Reshaping a minibinder against a MarR family regulator

A leucine near the target's C-terminus lay where two helices of the starting binder came together. The target was a MarR family transcriptional regulator from Hyphomicrobiales, and the binder a 67-residue helical protein. Every structure and binding outcome here came from prediction, and none was measured.

Target sequence: MAKAAKPARKAQPHTVAIKDKDYFVLASFRRSLRNFLNFSEQAAQKRGLTPKQHQAILAIRGFAKEDGVAIGDLADHLHLKHHTTVELVDRLVRGKLVVRKTDRTDRRRVLLQLTPKANTALKTLSGIHMAEIRRNAPGMIKLLKQLS

Starting binder: SIEDIFALVFPDNPRLARFAWEKYLDARRRSGGGSDEDEDRALETALIYAMFFNLDDDDLRRRRRRS

Folding the sequences together gives this model.
Amino acid sequence: MAKAAKPARKAQPHTVAIKDKDYFVLASFRRSLRNFLNFSEQAAQKRGLTPKQHQAILAIRGFAKEDGVAIGDLADHLHLKHHTTVELVDRLVRGKLVVRKTDRTDRRRVLLQLTPKANTALKTLSGIHMAEIRRNAPGMIKLLKQLS
Amino acid sequence: SIEDIFALVFPDNPRLARFAWEKYLDARRRSGGGSDEDEDRALETALIYAMFFNLDDDDLRRRRRRS
């Protein structure tokens, strides 16, 4: 058998030298990101969702395996304590956005699934977000190219 | 490089920067392109994914909650 591979050659660091003029570009780009975050929070609120509830249904949809998302995994994705996640899930269930199911392979596990109501809300929010991103993207791309 | 630029514009979220870079590369591979239009599409794709993923950004939320 061949010997264990030698350590790879030291990779060259990839850095962009920051010029004085670049700070306006960086600040402008970050302002655009902040404006988008504010837009997103307002869009969720118009549909009766807190930012955390929106994040939770997005995470459940995005990380679901065939039978759903385990509540512990949701807590990890949201960087929340278990009890805080349980309280959030309780609110989502009361809002008819999420259902609890027992895992068929381990009946001690609780799996989370989105309801049709939640999937519809998420689809609408995602469309609204896509439209806003596409509206702002040309300007943001121009800023990125100025850093080249 | 574009990878370095994503690190600069997402300085508090290296996971997001790497995610944007990976989506940019995926878009470039699919287009096969070196044209300005292909570059713009790849950057737009990276921004779309990054801005959606930024909604779940752990580092940004922790910074907002500190007081």

That leucine, Leu144, shared a hydrophobic surface with the target's Phe29, Leu33, Phe36, Ile133 and Met140. The binder laid its first and third helices across it. Each round made two mutations in the baseline, the best binder up to that point.

Round 1 made R15I/L43Q. The binder's Arg15 had grazed the target's His79, while Leu43 in its third helix rested against Ile141 and Lys145. Under these mutations, predicted affinity went down sharply. No reliable complex emerged. A polar amide probably made a poor cover for the target's Ile141, though the loss of the arginine may have contributed.

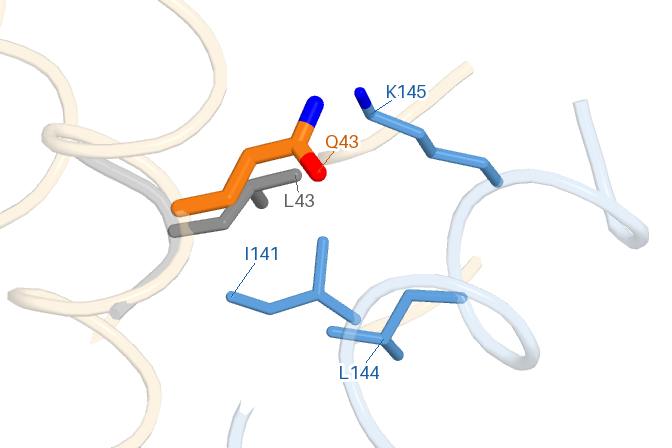
L43Q overlaid on the baseline pose near Ile141, Leu144 and Lys145, with the old side chain gray, the new one orange and target residues blue. Each close-up shows one of several predicted models, with close polar atoms joined by dashes; the discussion ignores those that don't recur across predictions.

Round 2 tried D40V/R61K. Asp40, also in the binder's third helix, had formed a salt bridge with the target's Lys145; Arg61 in the fourth had no consistent partner. For this variant, computed affinity declined steeply, and the binder could not be placed with confidence. Valine cannot pair with a lysine's charge, which made the broken bridge the likelier cause.

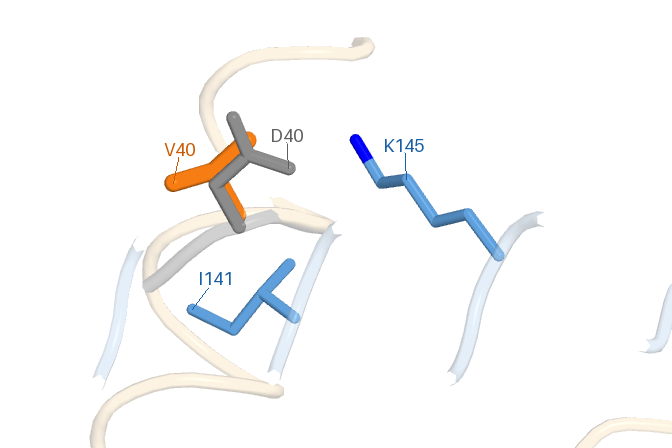
D40V overlaid on the baseline pose near the target's Ile141 and Lys145.

Round 3 introduced I5A/R64L. Ile5 in the binder's first helix had touched the target's Leu144, Leu147 and Ser148, while Arg64 in the fourth only brushed Arg34. The pair was predicted to improve binding and became the baseline. Ala5 retained both leucines, and the binder's Ile2, Phe6 and Leu8 joined in at the target's C-terminal end. Leu64 settled against the target's Leu33, Arg34 and Leu37, with a backbone hydrogen bond to Arg34. Alanine may have let the first helix sit closer, while leucine replaced a repulsive charge with hydrophobic contact.

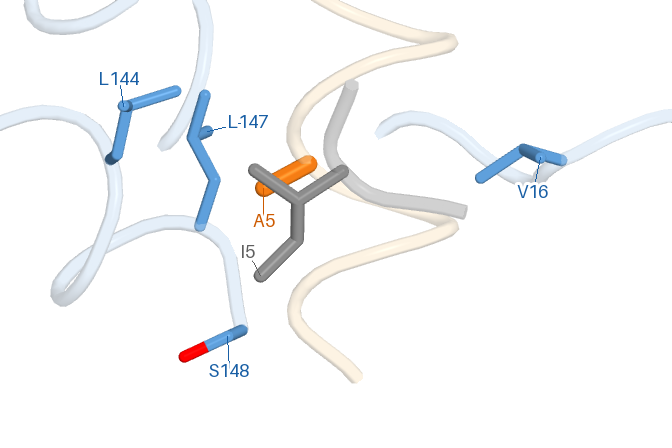
I5A with the target's Val16, Leu144, Leu147 and Ser148.

Round 4 made I2M/L55I. The binder's Ile2 had touched the target's Ser148, and Leu55, in the loop after its third helix, lay against Phe36 and His129. Per the model, affinity probably did not change, so the baseline stayed. Met2 extended to the target's Leu144 and Lys145, but Ile55 kept only Phe36, and the binder's Leu64 lost Leu33 and Arg34. Gains and losses may have cancelled.

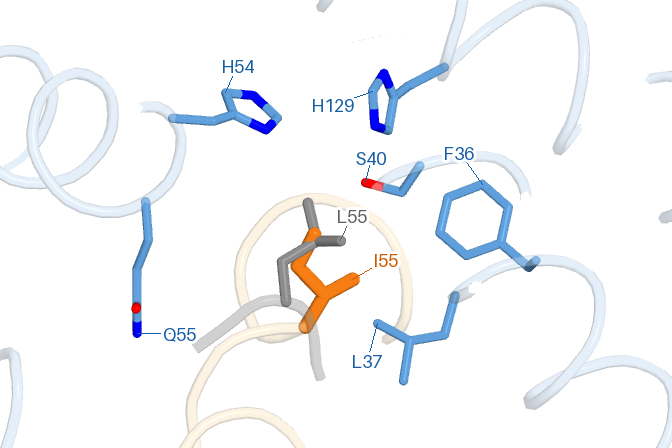
L55I with the target's Phe36, Gln55 and His129.

Round 5 tested S1D/D56E. The binder's Ser1 had skimmed the target's Ser148, and its loop residue Asp56 leaned on Gln55. For this variant, predicted binding persisted unchanged, and neither mutation was kept. Asp1 remained marginal, and Glu56 only grazed the target's Gln55 and Leu58, so the longer acid apparently found nothing useful.

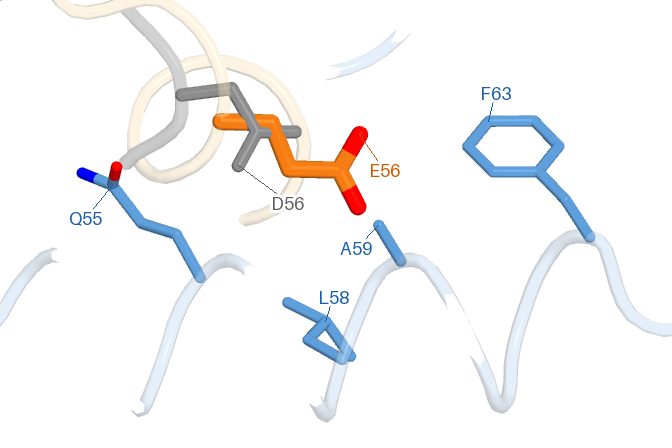
D56E with the target's Gln55, Leu58, Ala59 and Phe63.

Round 6 brought E44A/L64K. Glu44 in the binder's third helix now made only glancing contact with the target's Arg134, Ala137 and Ile141, while Leu64 lay against Leu33, Arg34 and Leu37. With these modifications, predicted affinity fell. Ala44 just reached the target's Ile141, and Lys64 had no lasting contact. A positive charge probably suited neither the target's leucines nor its Arg34.

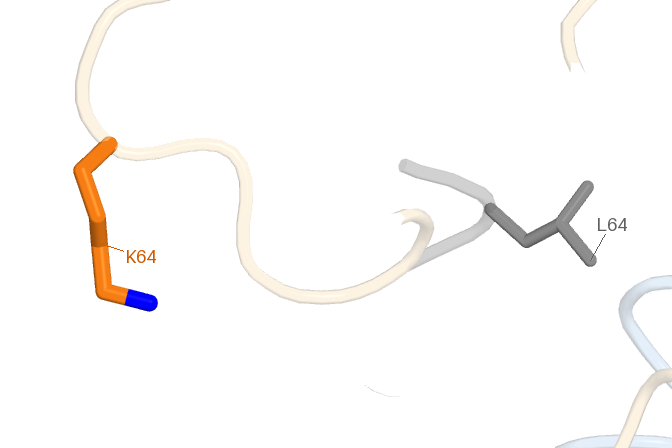
L64K with the old binder overlaid on the new pose and no target residue near enough to draw.

Round 7 made F10H/D40N. Phe10, in the loop after the binder's first helix, had covered the target's Phe29 and Leu33, and Asp40 paired with Lys145. Under these mutations, computed affinity went down. His10 only brushed the target's Leu33, and Asn40 held Lys145 by a neutral hydrogen bond. Either the more polar ring or the missing charge could have been responsible.

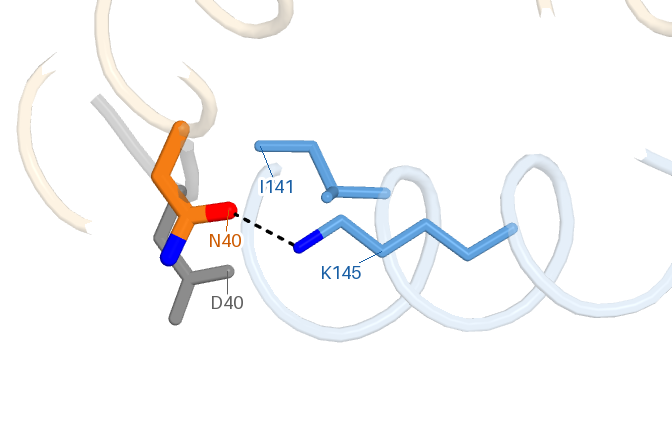
D40N with the target's Ile141 and Lys145.

Round 8 tried L43A/E44D, shortening the binder's leucine against the target's Ile141 and Lys145 and its glutamate near Arg134. For this variant, predicted affinity declined severely, with no dependable model of the complex. Alanine probably left the target's Ile141 uncovered, echoing round 1, although aspartate's lower helix propensity may also have counted.

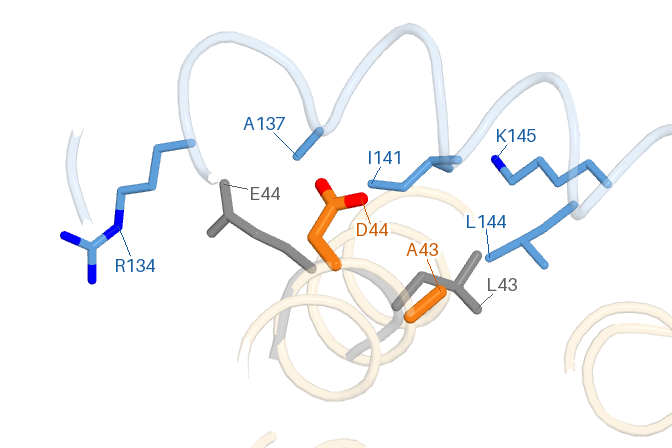
L43A/E44D overlaid on the baseline pose near the target's Arg134, Ile141 and Lys145.

Round 9 introduced A5L/L47A. The binder's Ala5 had touched the target's Leu144 and Leu147, and Leu47 in its third helix sat among Phe29, Ala137, Met140 and Leu144. The pair was predicted to impair binding greatly. No convincing placement was found. Trimming Leu47 probably left a cavity in the middle of the interface, and the bulkier Leu5 may have crowded the first helix.

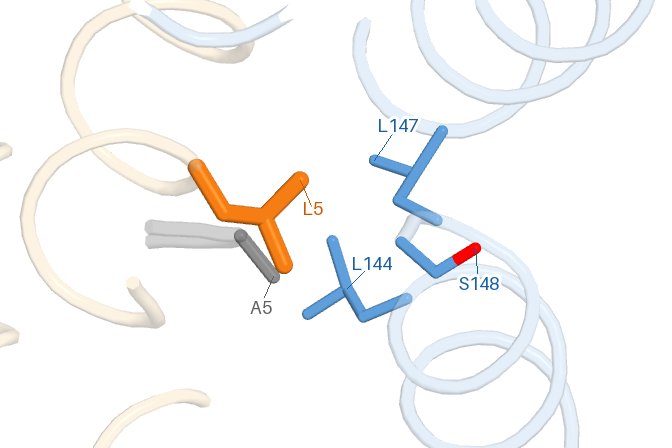
A5L with the target's Leu144, Leu147 and Ser148.

Round 10 made F52M/D56G. Phe52, near the end of the binder's third helix, had contacted the target's His129 and Ile133, and Asp56 rested on Gln55. Per the model, the pair probably boosted affinity, and it joined the baseline. Met52 kept both partners and added the target's Leu58, while Gly56 made backbone hydrogen bonds to Lys52 and Gln55. The binder's Phe53, Leu55 and Leu60 gained the target's Phe63, His54 and Leu37, respectively. A flexible side chain and a glycine in the loop plausibly let this whole segment nestle closer, though their shares could not be separated.

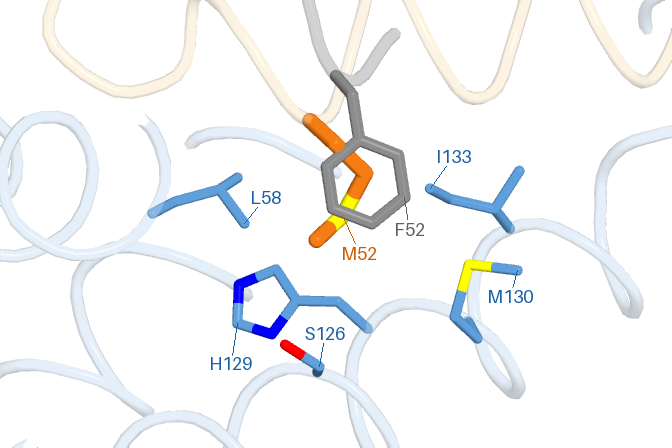
F52M with the target's Leu58, His129 and Ile133.

Round 11 tested L60F/S67Q. The binder's Leu60 had touched the target's Leu37, and its terminal Ser67 lay against Arg30. For this variant, predicted binding persisted unchanged, and the baseline stood. Phe60 only skimmed the target's Leu33, and Gln67 hydrogen-bonded to Arg30. The binder's Arg61 and Leu64 lost hydrogen bonds to the target's Leu37 and Arg34, perhaps offsetting that gain.

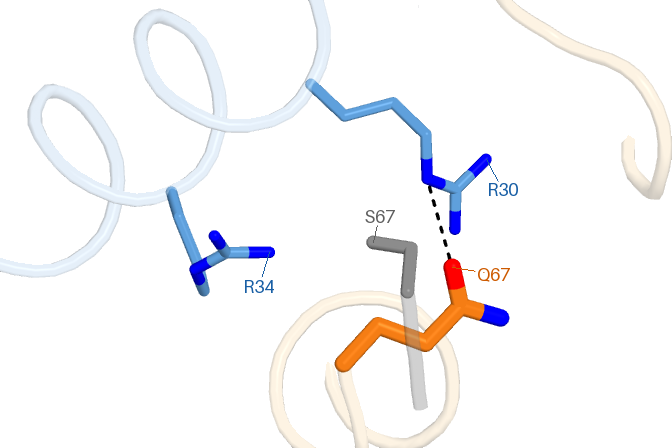
S67Q with the target's Arg30 and Arg34.

Round 12 combined I2M/S67Q, at binder positions touching the target's Ser148 and Arg30. With these modifications, computed affinity held steady, and neither was adopted. Met2 again reached the target's Leu144 and Lys145, while Gln67 merely brushed Arg30 and Arg34. Contacts made by the ends of the binder seemed to add little.

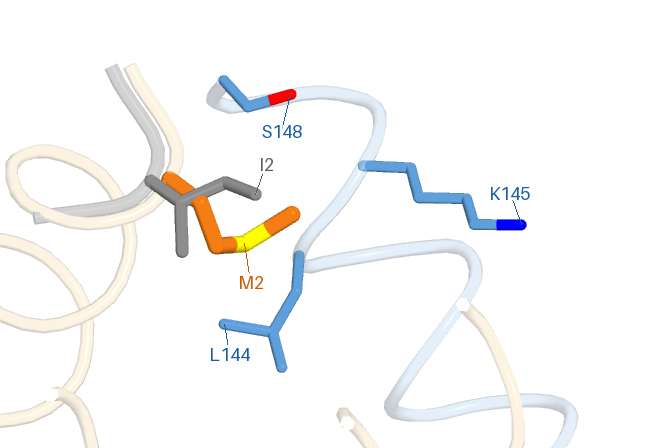
I2M with the target's Leu144, Lys145 and Ser148.

Round 13 made Y49A/L55I. Tyr49 in the binder's third helix had no regular partner on the target, whereas Leu55 touched Phe36, His54 and His129. Under these mutations, predicted affinity held steady, leaving the baseline in place. Ala49 likewise stayed clear. Ile55 traded the target's His129 for Gln55, and the binder's Gly56 lost its bond to Gln55. As in round 4, isoleucine kept the target's Phe36, which may have been the contact that mattered.

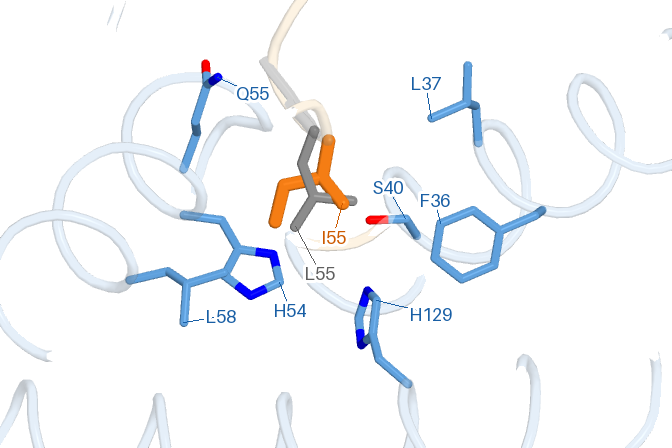
L55I with the target's Phe36, His54, Gln55 and His129.

Round 14 tried I48T/L55R. Ile48 in the binder's third helix had rested on the target's Met130, and Leu55 on Phe36, His54 and His129. For this variant, computed affinity declined. Thr48 touched the target's Met130 and Ile133, but Arg55 turned toward Leu78 and the backbone of His77, and the binder's Gly56 lost its hydrogen bonds. The charged side chain probably could not stay beside the target's Phe36 and pulled the loop away.

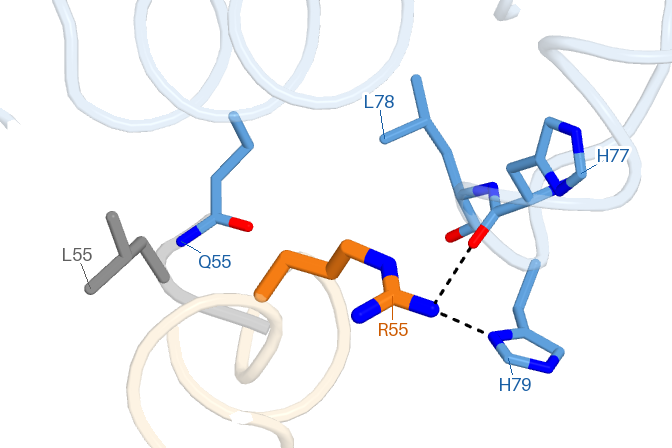
L55R with the old binder overlaid on the new pose, near the target's Gln55, His77, Leu78 and His79.

Round 15 introduced I48F/S67Y, placing rings where the binder had touched the target's Met130 and Arg30. The pair was predicted to impair binding. Phe48 contacted the target's Met130 and Ile133, and Tyr67 stayed on Arg30, but the binder's Met51 lost Ile133. The larger residue at 48 may have displaced it, although the contacts explained this result only weakly.

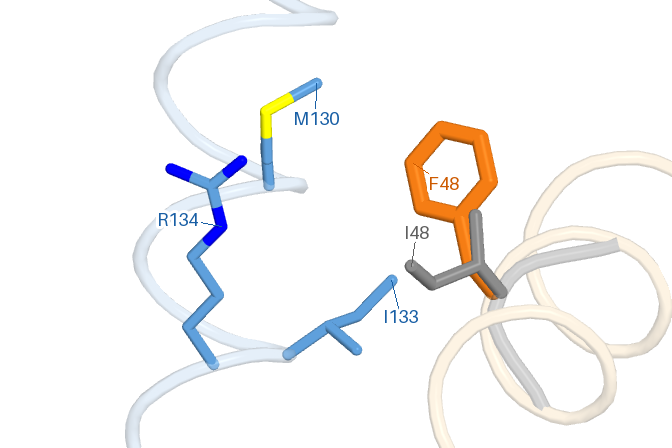
I48F with the target's Met130, Ile133 and Arg134.

Round 16 made S1T/F6R. The binder's Ser1 had grazed the target's Ser148, and Phe6 in its first helix lay against Leu144. Per the model, the pair probably lowered affinity a great deal. Thr1 brushed the target's Leu147, and Arg6 found no stable partner. The binder's Ala5, Arg15 and Leu47 lost the target's Leu147, His79 and Leu144, respectively. Replacing the ring with a charge likely unsettled the surrounding hydrophobic cluster.

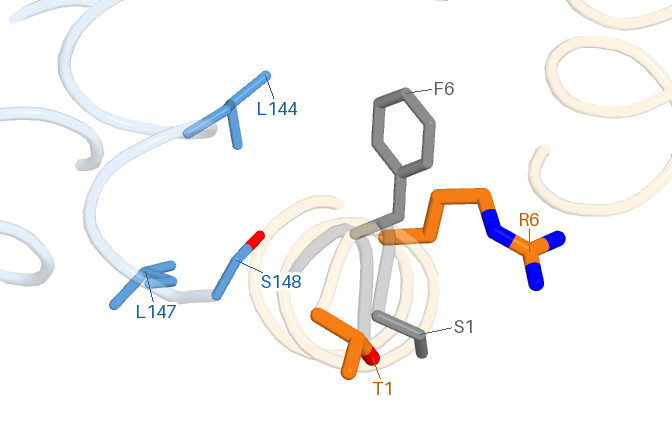
S1T/F6R with the target's Leu144, Leu147 and Ser148.

Round 17 tested M52Q/L64R. The binder's Met52 had contacted the target's Leu58, His129 and Ile133, and Leu64 now touched Arg30, Leu33 and Arg34. For this variant, predicted binding deteriorated. Gln52 kept only the target's His129, and Arg64 disengaged, as lysine had. Both positions seemed to prefer a nonpolar side chain.

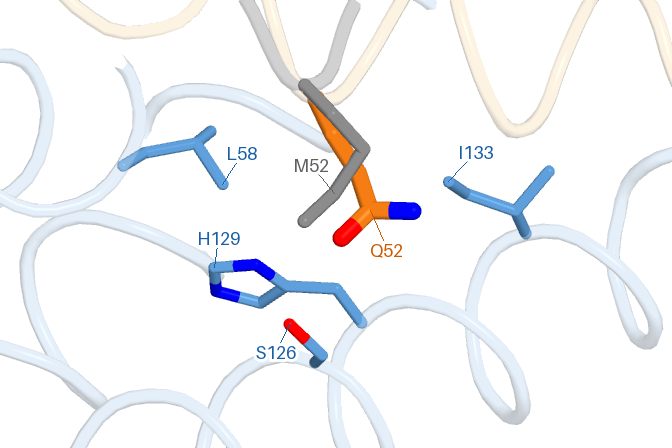
M52Q with the target's Leu58, Ser126, His129 and Ile133.

Round 18 brought L47K/S67A. The binder's Leu47 had sat among the target's Phe29, Met140 and Leu144, with Ser67 against Arg30. With these modifications, predicted affinity fell drastically, and no trustworthy complex was obtained. Burying a charge in that hydrophobic patch was the probable cause, as the terminal position had tolerated change before.

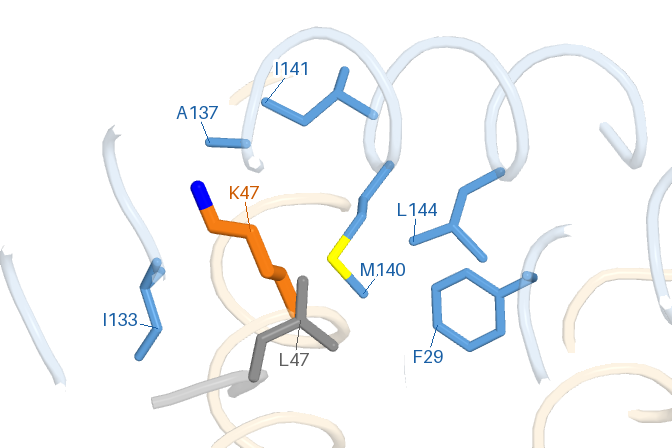
L47K overlaid on the baseline pose near the target's Phe29, Met140 and Leu144.

Round 19 made D40Q/G56Y. The binder's Asp40 had paired with the target's Lys145, and Gly56 bonded through its backbone to Lys52 and Gln55. Under these mutations, computed affinity went down. Gln40 touched the target's Ile141 and hydrogen-bonded to Lys145, while Tyr56 lay against Gln55 and Leu78 without the backbone bonds. Losing the charge pair, crowding the loop, or both could have accounted for it.

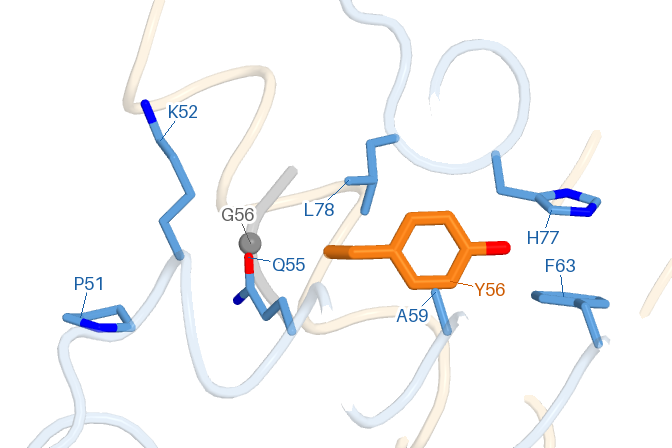
G56Y with the target's Lys52, Gln55 and Leu78.

The best design overall was the round 10 baseline, carrying I5A/F52M/D56G/R64L. It was predicted to bind far better than the start, with a confidently modelled interface.

Final binder: SIEDAFALVFPDNPRLARFAWEKYLDARRRSGGGSDEDEDRALETALIYAMMFNLGDDDLRRRLRRS

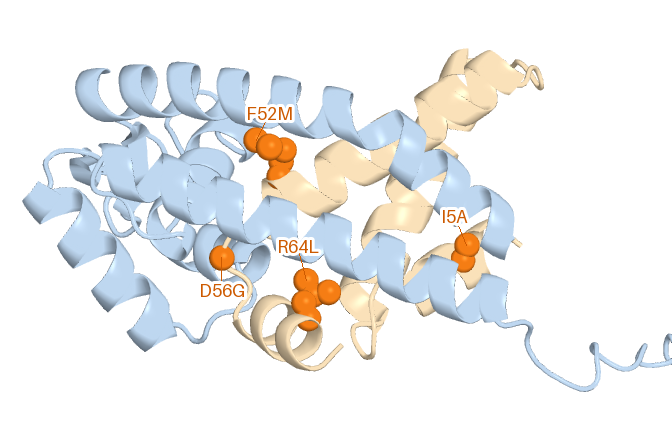
The final complex, with the target pale blue, the binder pale orange and side chains that differ from the start as orange spheres.

Because mutations came in pairs, the preferences of single positions remained inferences. The predictions favored a hydrophobic core: leucines at binder positions 43 and 47 over the target's Ile141, Phe29, Met140 and Leu144, phenylalanines at 6 and 10 against Leu144 and Leu33, and a small alanine at 5. Further along, they favored isoleucine at binder position 48, methionine at 52, leucine or isoleucine at 55 against the target's Phe36, and leucine at 64 beside its Leu33 and Arg34. The favored polar contacts were the binder's Asp40 with the target's Lys145, and the backbone of the binder's Gly56 with the target's Lys52 and Gln55. Binder positions 1, 2, 49, 60 and 67 tolerated at least some change. The predictions argued against shrinking the central leucines, neutralizing Asp40, putting a bulky ring at 48 or 56, and placing a positive charge at 6, 47, 55 or 64.